Nanobody mutations against an MD-2-related lipid-recognition protein

The target is an MD-2-related lipid-recognition protein from Obtectomera, possibly a single domain of it.

Target sequence: MAALHWLLLAALLGCTLAEEQAIFYNCEEASEAVCSVKEVRINPCNPNKKCIFKKGVNASISFDFEPNFASSKLVTTLYGPFDVEFDEMTNVDACQYTKCPTEPGKSQVLDYTLYIGKKLPQGTYTFKWKLWNPEETSQLCCFKTTIKIRK

Starting nanobody: EVQLVESGGGVVQPGGSLRLSCAASGFTFSDFVLYWYRQAAGIERELIASINTGGKANYVDSVKGRFTISRDNSENTMYLQMNSLRAEDTGLYYCTAISGFGGFTLSDDATVYWGQGTLVTVSS

A model of the two together, with the target as the first chain:
């Protein structure tokens, strides 16, 4: 029993050592007064360079946000270049990946595993993450990050 | 057999114009989002323009106002009108069709077709 606990702890530490802070940018349509994104963490990622993903693998994303609104409902959509939605991440129920209801002024975390499909063309992409109350769309959290997709 | 074939590339002086075409055979464009990518020597391929199934066009800032993407589903052809060409527009231009109604996809189940590319050279 004790040996199993040590093995699990070592595995968790190995996984956490690969998680990196990512450079991110505010969205034009978002207000920090409504929701502030505090930190974005992406695996794999280099904190001083673009995050680089091989096609056909999972990418882990975690971000801290402080909503200044209370809502029992949250949806999330991932946008690629030109604000074009990703089909697999359009109006997804975000309460499965973060705490709902939100509490104004209290930071919380969203954790998601994003599969980078084999069919996504290689290149450099700006991804935009939106998270909002579907019943009051001005209650919006949003950030952008740049990623590179390689073979 | 499915093909995407680009045409209309060539050599042009700075400030000139070219019109690229991308013709599909073996499938119809109507259920596809269409894209133009370009690749300069030593640089990664970049997405420069898209046009969705409803005809909404989008562009990167470096080509906005100079390039116009359009589609003609009845002729199974997409176009890129390139005006006010610059030396930095030199590269291999690819058309791409990705199945979907309005979005990008992260799925392995998407249908993706690529053309072979047409070379655009802007030189004086």

Numbering is sequential along each chain, with no antibody scheme. The site spans target strands and loops, mixing nonpolar P81, F82, F86, L114 and P121 with acidic E88 and basic K118, K119 and K148. The binder meets it with CDR3, CDR2 and framework residues. All structures and binding effects here are computed predictions, not measurements.

1. The first candidate is T105S in CDR3, where the threonine hydrogen-bonds to target E88. With T105S applied, binding is presumably maintained, and the starting design stays. Serine keeps the bond, and binder F104 gains contact with target L120. The hydroxyl seems to matter more than the methyl group.

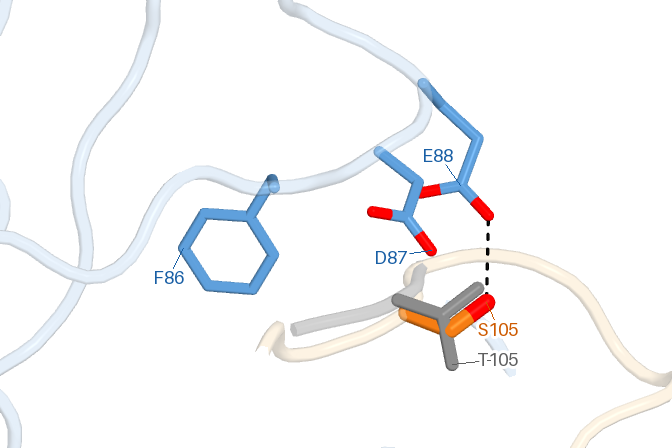
T105S, with the old side chain in gray, the new one in orange, and target F86, D87 and E88 in blue. These views use one predicted model apiece and draw its polar contacts as dashes; some don't hold up in repeat predictions, and the text doesn't count them.

2. In Y59F+L106R+D108N, the CDR2 tyrosine only grazes target F82. In CDR3, L106 rests on target F86 and L114, and its backbone bonds to target E88 and G117. Binder D108 lies against target Y115 and K118, hydrogen-bonding to the former and to the latter's backbone. In this model, the combination appears to leave the binder far worse at binding. No reliable pose emerges. Arginine in a nonpolar patch is a plausible cause, but the mutations are not separated.

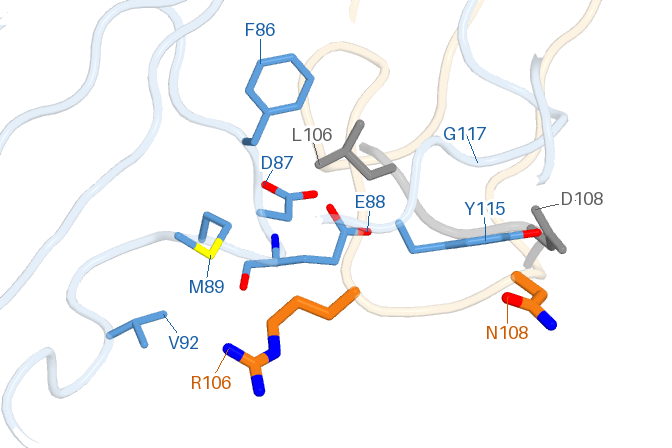
L106R and D108N overlaid on the earlier pose, near target F86, E88, Y115 and G117.

3. G54K replaces a CDR2 glycine that has no lasting target contact. Under this variant, interaction is predicted to be disfavoured. Lysine finds no steady partner either, although binder L106 gains packing against target E88. The contacts do not explain the loss.

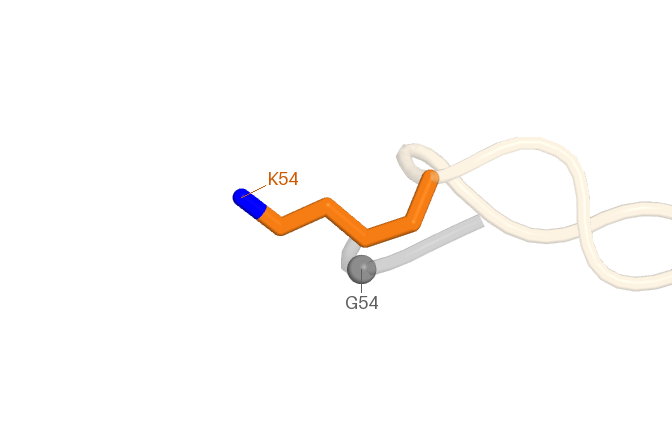
G54K, with no target residue near enough to draw.

4. S99K changes a CDR3 serine that also lacks steady contact. The modeled complex suggests that it does not change binding, and it is not kept. Binder R45 gains a backbone bond with target T124, but the lysine stays unengaged, which may be why it is tolerated.

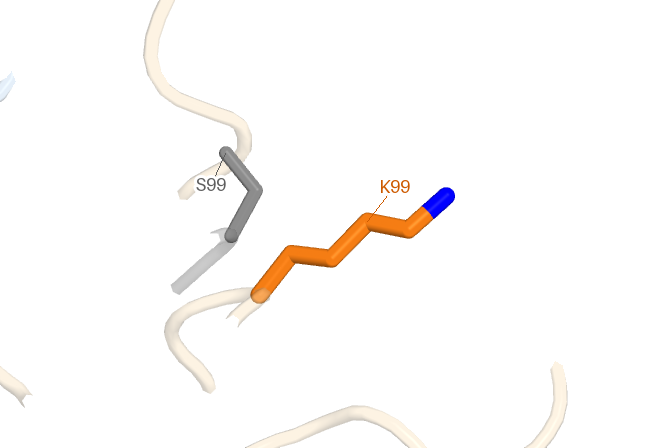
S99K, with no target residue within drawing range.

5. F104P removes a CDR3 ring that lies against target P81 and F86. With the best design so far as the baseline, it lowers predicted affinity. The binder cannot be placed with confidence. Proline probably costs aromatic packing and may also constrain the loop's backbone.

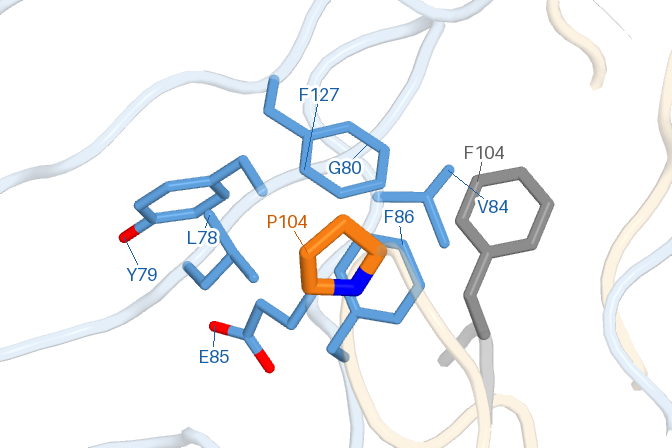
F104P overlaid on the earlier pose, near target L78, V84, F86 and F127.

6. V112Q alters a CDR3 valine that touches target K119. Between this variant and the best design so far, neither is predicted to bind better, so valine stays. Glutamine hydrogen-bonds to the backbone of target K119, and binder F104 reaches target L120. A polar contact appears to replace a nonpolar one of similar worth.

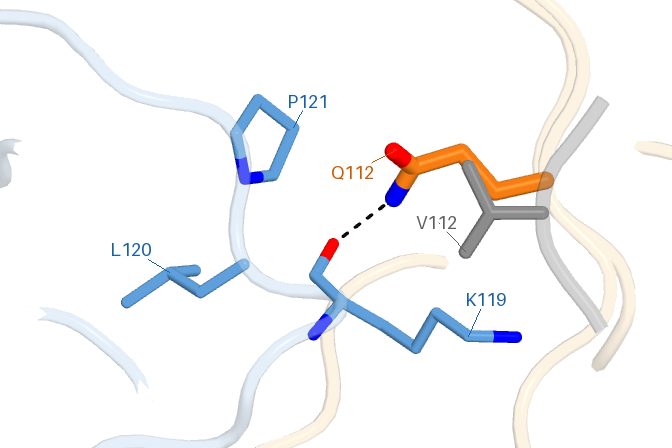
V112Q beside target K119, L120 and P121.

7. A110Y enlarges a CDR3 alanine that sits against target K119 and bonds to it through its own backbone. With A110Y applied, binding is presumably much reduced. No dependable pose remains to inspect, but there may be too little room here for a ring.

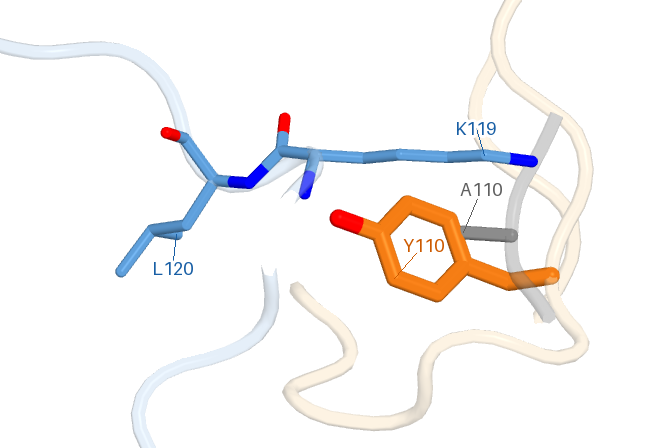
A110Y beside target K119 and L120.

8. S50F+L106I+A110W changes a CDR2 serine touching target F82, the leucine on target F86 and L114, and the alanine on target K119. In this model, the binder appears far worse at binding, and its placement is uncertain. Crowding at binder position 110 would agree with A110Y, though either other mutation could contribute.

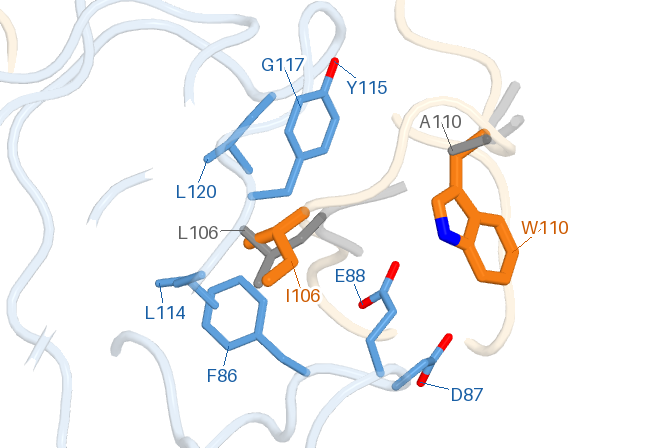
L106I and A110W near target F86, E88, L114 and L120.

9. T105L+D108E+A110D alters CDR3 residues that hydrogen-bond to target E88, Y115 and K119, respectively. Under this variant, interaction is expected to be strongly disfavoured. No trustworthy pose results. Losing a hydroxyl, lengthening an acid and adding a charge could each disturb the loop's fit.

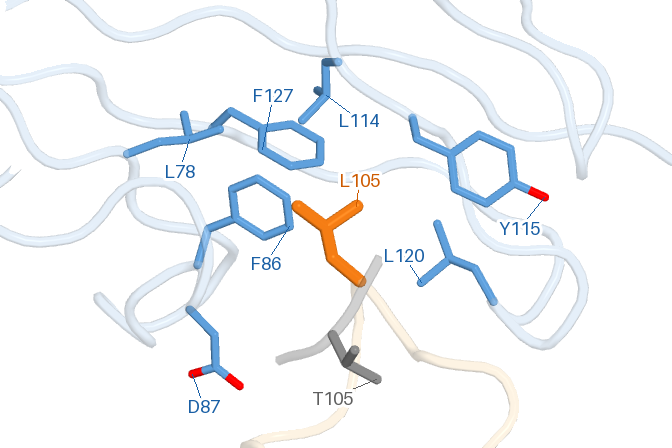
T105L near target F86, L114, Y115 and L120.

10. S99K+T105S+T111I changes the threonine bonded to target E88 and two CDR3 residues without steady contacts. The modeled complex suggests that it tightens binding, and it becomes the best design so far. Binder S105 keeps the bond, while K99 and I111 remain unengaged. Framework Y37 and L47 now meet target Y125, and framework E44 hydrogen-bonds to target T124, suggesting an indirect shift in how the binder sits. S99K and T105S are each neutral alone, so the gain may come from T111I or from the combination.

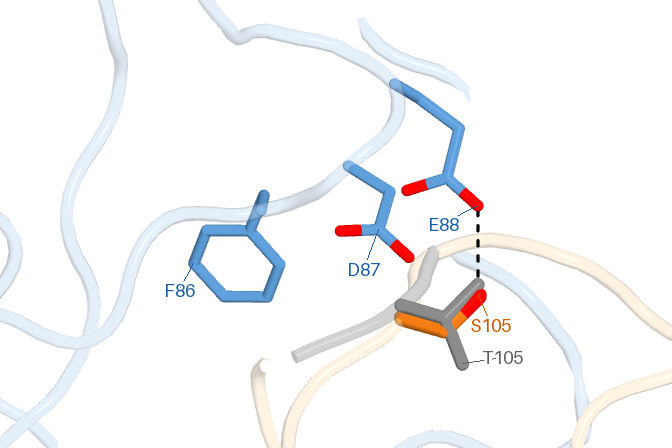
T105S beside target F86, D87 and E88.

11. F101K, made on that triple mutant, replaces a CDR3 ring with no stable target contact. Against this baseline, it raises predicted affinity and is carried forward. Lysine makes no stable contact either, so the contacts leave the gain unexplained. A polar residue may simply suit this part of the loop better.

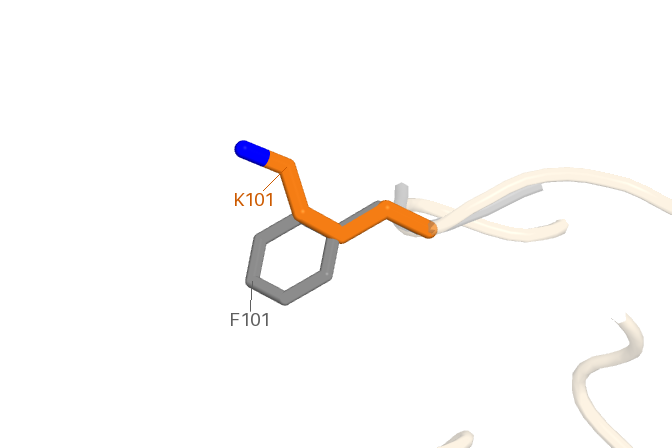
F101K, with no target residue close enough to show.

12. S50M lengthens the CDR2 serine beside target F82. Of the two designs, the better predicted binder is the best design so far. Methionine touches target F82 and V84, and binder F104 also reaches V84. However, binder L47 loses target Y125 and binder F104 loses target L120. The added bulk seems to buy local packing at the expense of the wider fit.

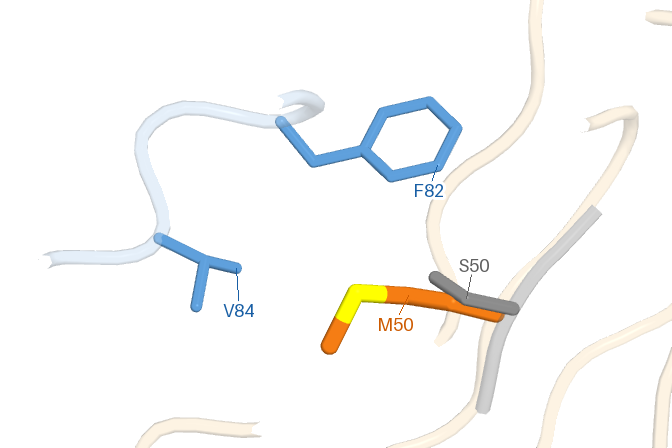
S50M beside target F82 and V84.

13. F104L+S105L+A110D replaces the ring now contacting target P81, F86, L120 and P121, the serine bonded to target E88, and the alanine against target K119. With these mutations applied, binding is presumably greatly reduced. Binder L104 touches only target G80 and P81, L105 lies against target K119 and L120, and the backbones of D108 and D110 bond to target K119. Binder L106 loses its backbone bonds to target E88 and G117. The loop appears to slip, though no single mutation can be blamed.

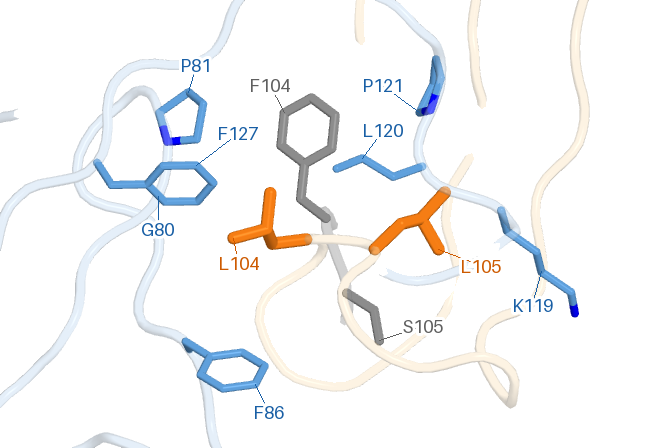
F104L and S105L near target G80, P81, F86, K119 and L120.

14. N58K+G102L+D108W alters a CDR2 asparagine on target F82, a CDR3 glycine brushing target V84, and the aspartate bonded to target Y115 and K118. In this model, it appears to leave the binder much worse at binding. The pose is unresolved. Tryptophan cannot reproduce the carboxylate's hydrogen bonding, which is one possible cause among several.

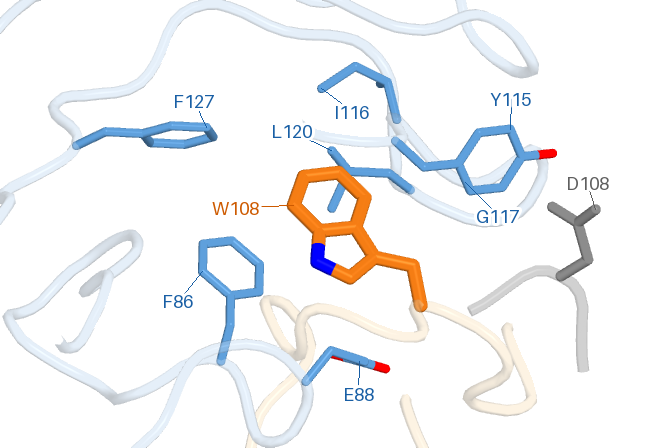
D108W overlaid on the earlier pose, near target E88, Y115, I116 and G117.

15. S105D exchanges the hydroxyl bonded to target E88 for an acid. Under this variant, interaction is predicted to be heavily disfavoured. The aspartate sits near target D87 and E88, where repulsion probably outweighs a backbone bond regained between binder A110 and target K119.

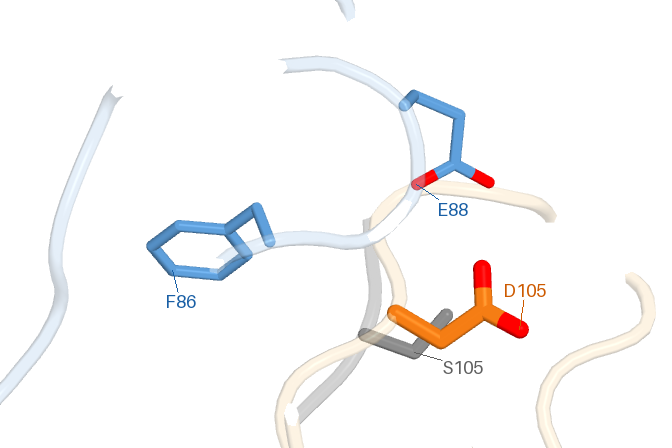
S105D beside target F86 and E88.

16. S105F puts a ring in place of the same partner of target E88. The modeled complex suggests that it loosens binding sharply. Phenylalanine nestles among target F86, L114, I116, L120 and I147, and binder L106 and A110 gain contacts with target K119. Yet binder positions 105 and 106 lose their bonds to target E88, L106 leaves target F86, and F104 leaves target P121. The new packing apparently cannot repay the disruption.

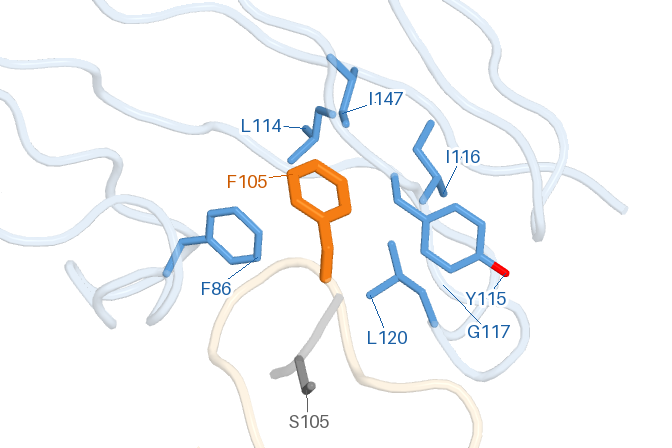
S105F among target F86, L114, I116, L120 and I147.

The best design overall is S99K+F101K+T105S+T111I. It is predicted to bind far better than the start, with moderate confidence in the modeled interface.

Final nanobody: EVQLVESGGGVVQPGGSLRLSCAASGFTFSDFVLYWYRQAAGIERELIASINTGGKANYVDSVKGRFTISRDNSENTMYLQMNSLRAEDTGLYYCTAIKGKGGFSLSDDAIVYWGQGTLVTVSS

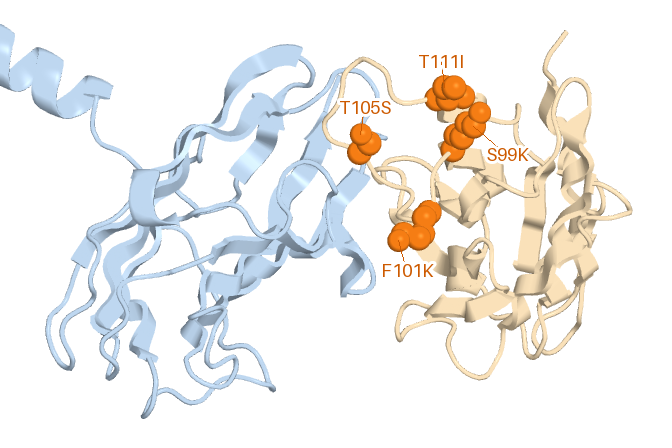
The final complex, with the target pale blue, the binder pale orange and the mutated side chains as orange spheres.

The predictions favour a CDR3 that combines nonpolar packing with well-placed hydrogen bonds. Aromatic F104 and aliphatic L106 cover the patch around target F86, the backbone of binder L106 and S107 holds target E88, and binder D108 bonds to target Y115 and K118. Support for keeping L106 and D108 comes from their contacts and from combined mutations only. Binder position 105 does best with a small hydroxyl side chain, 110 with alanine and 50 with serine, while 112 accepts valine or glutamine. Around this core, binder L47, N58 and V60 meet target F82, binder Y37 and L47 meet target Y125, binder I98 and W114 meet target P121, and binder E44 forms a salt bridge with target K148.

In the binder, the predictions argue against an acid or a large nonpolar group at 105, proline at 104, lysine at 54, and extra bulk at 50 or 110. They favour preserving the chemistry of the contacting core while varying nearby CDR3 positions that make no steady contact.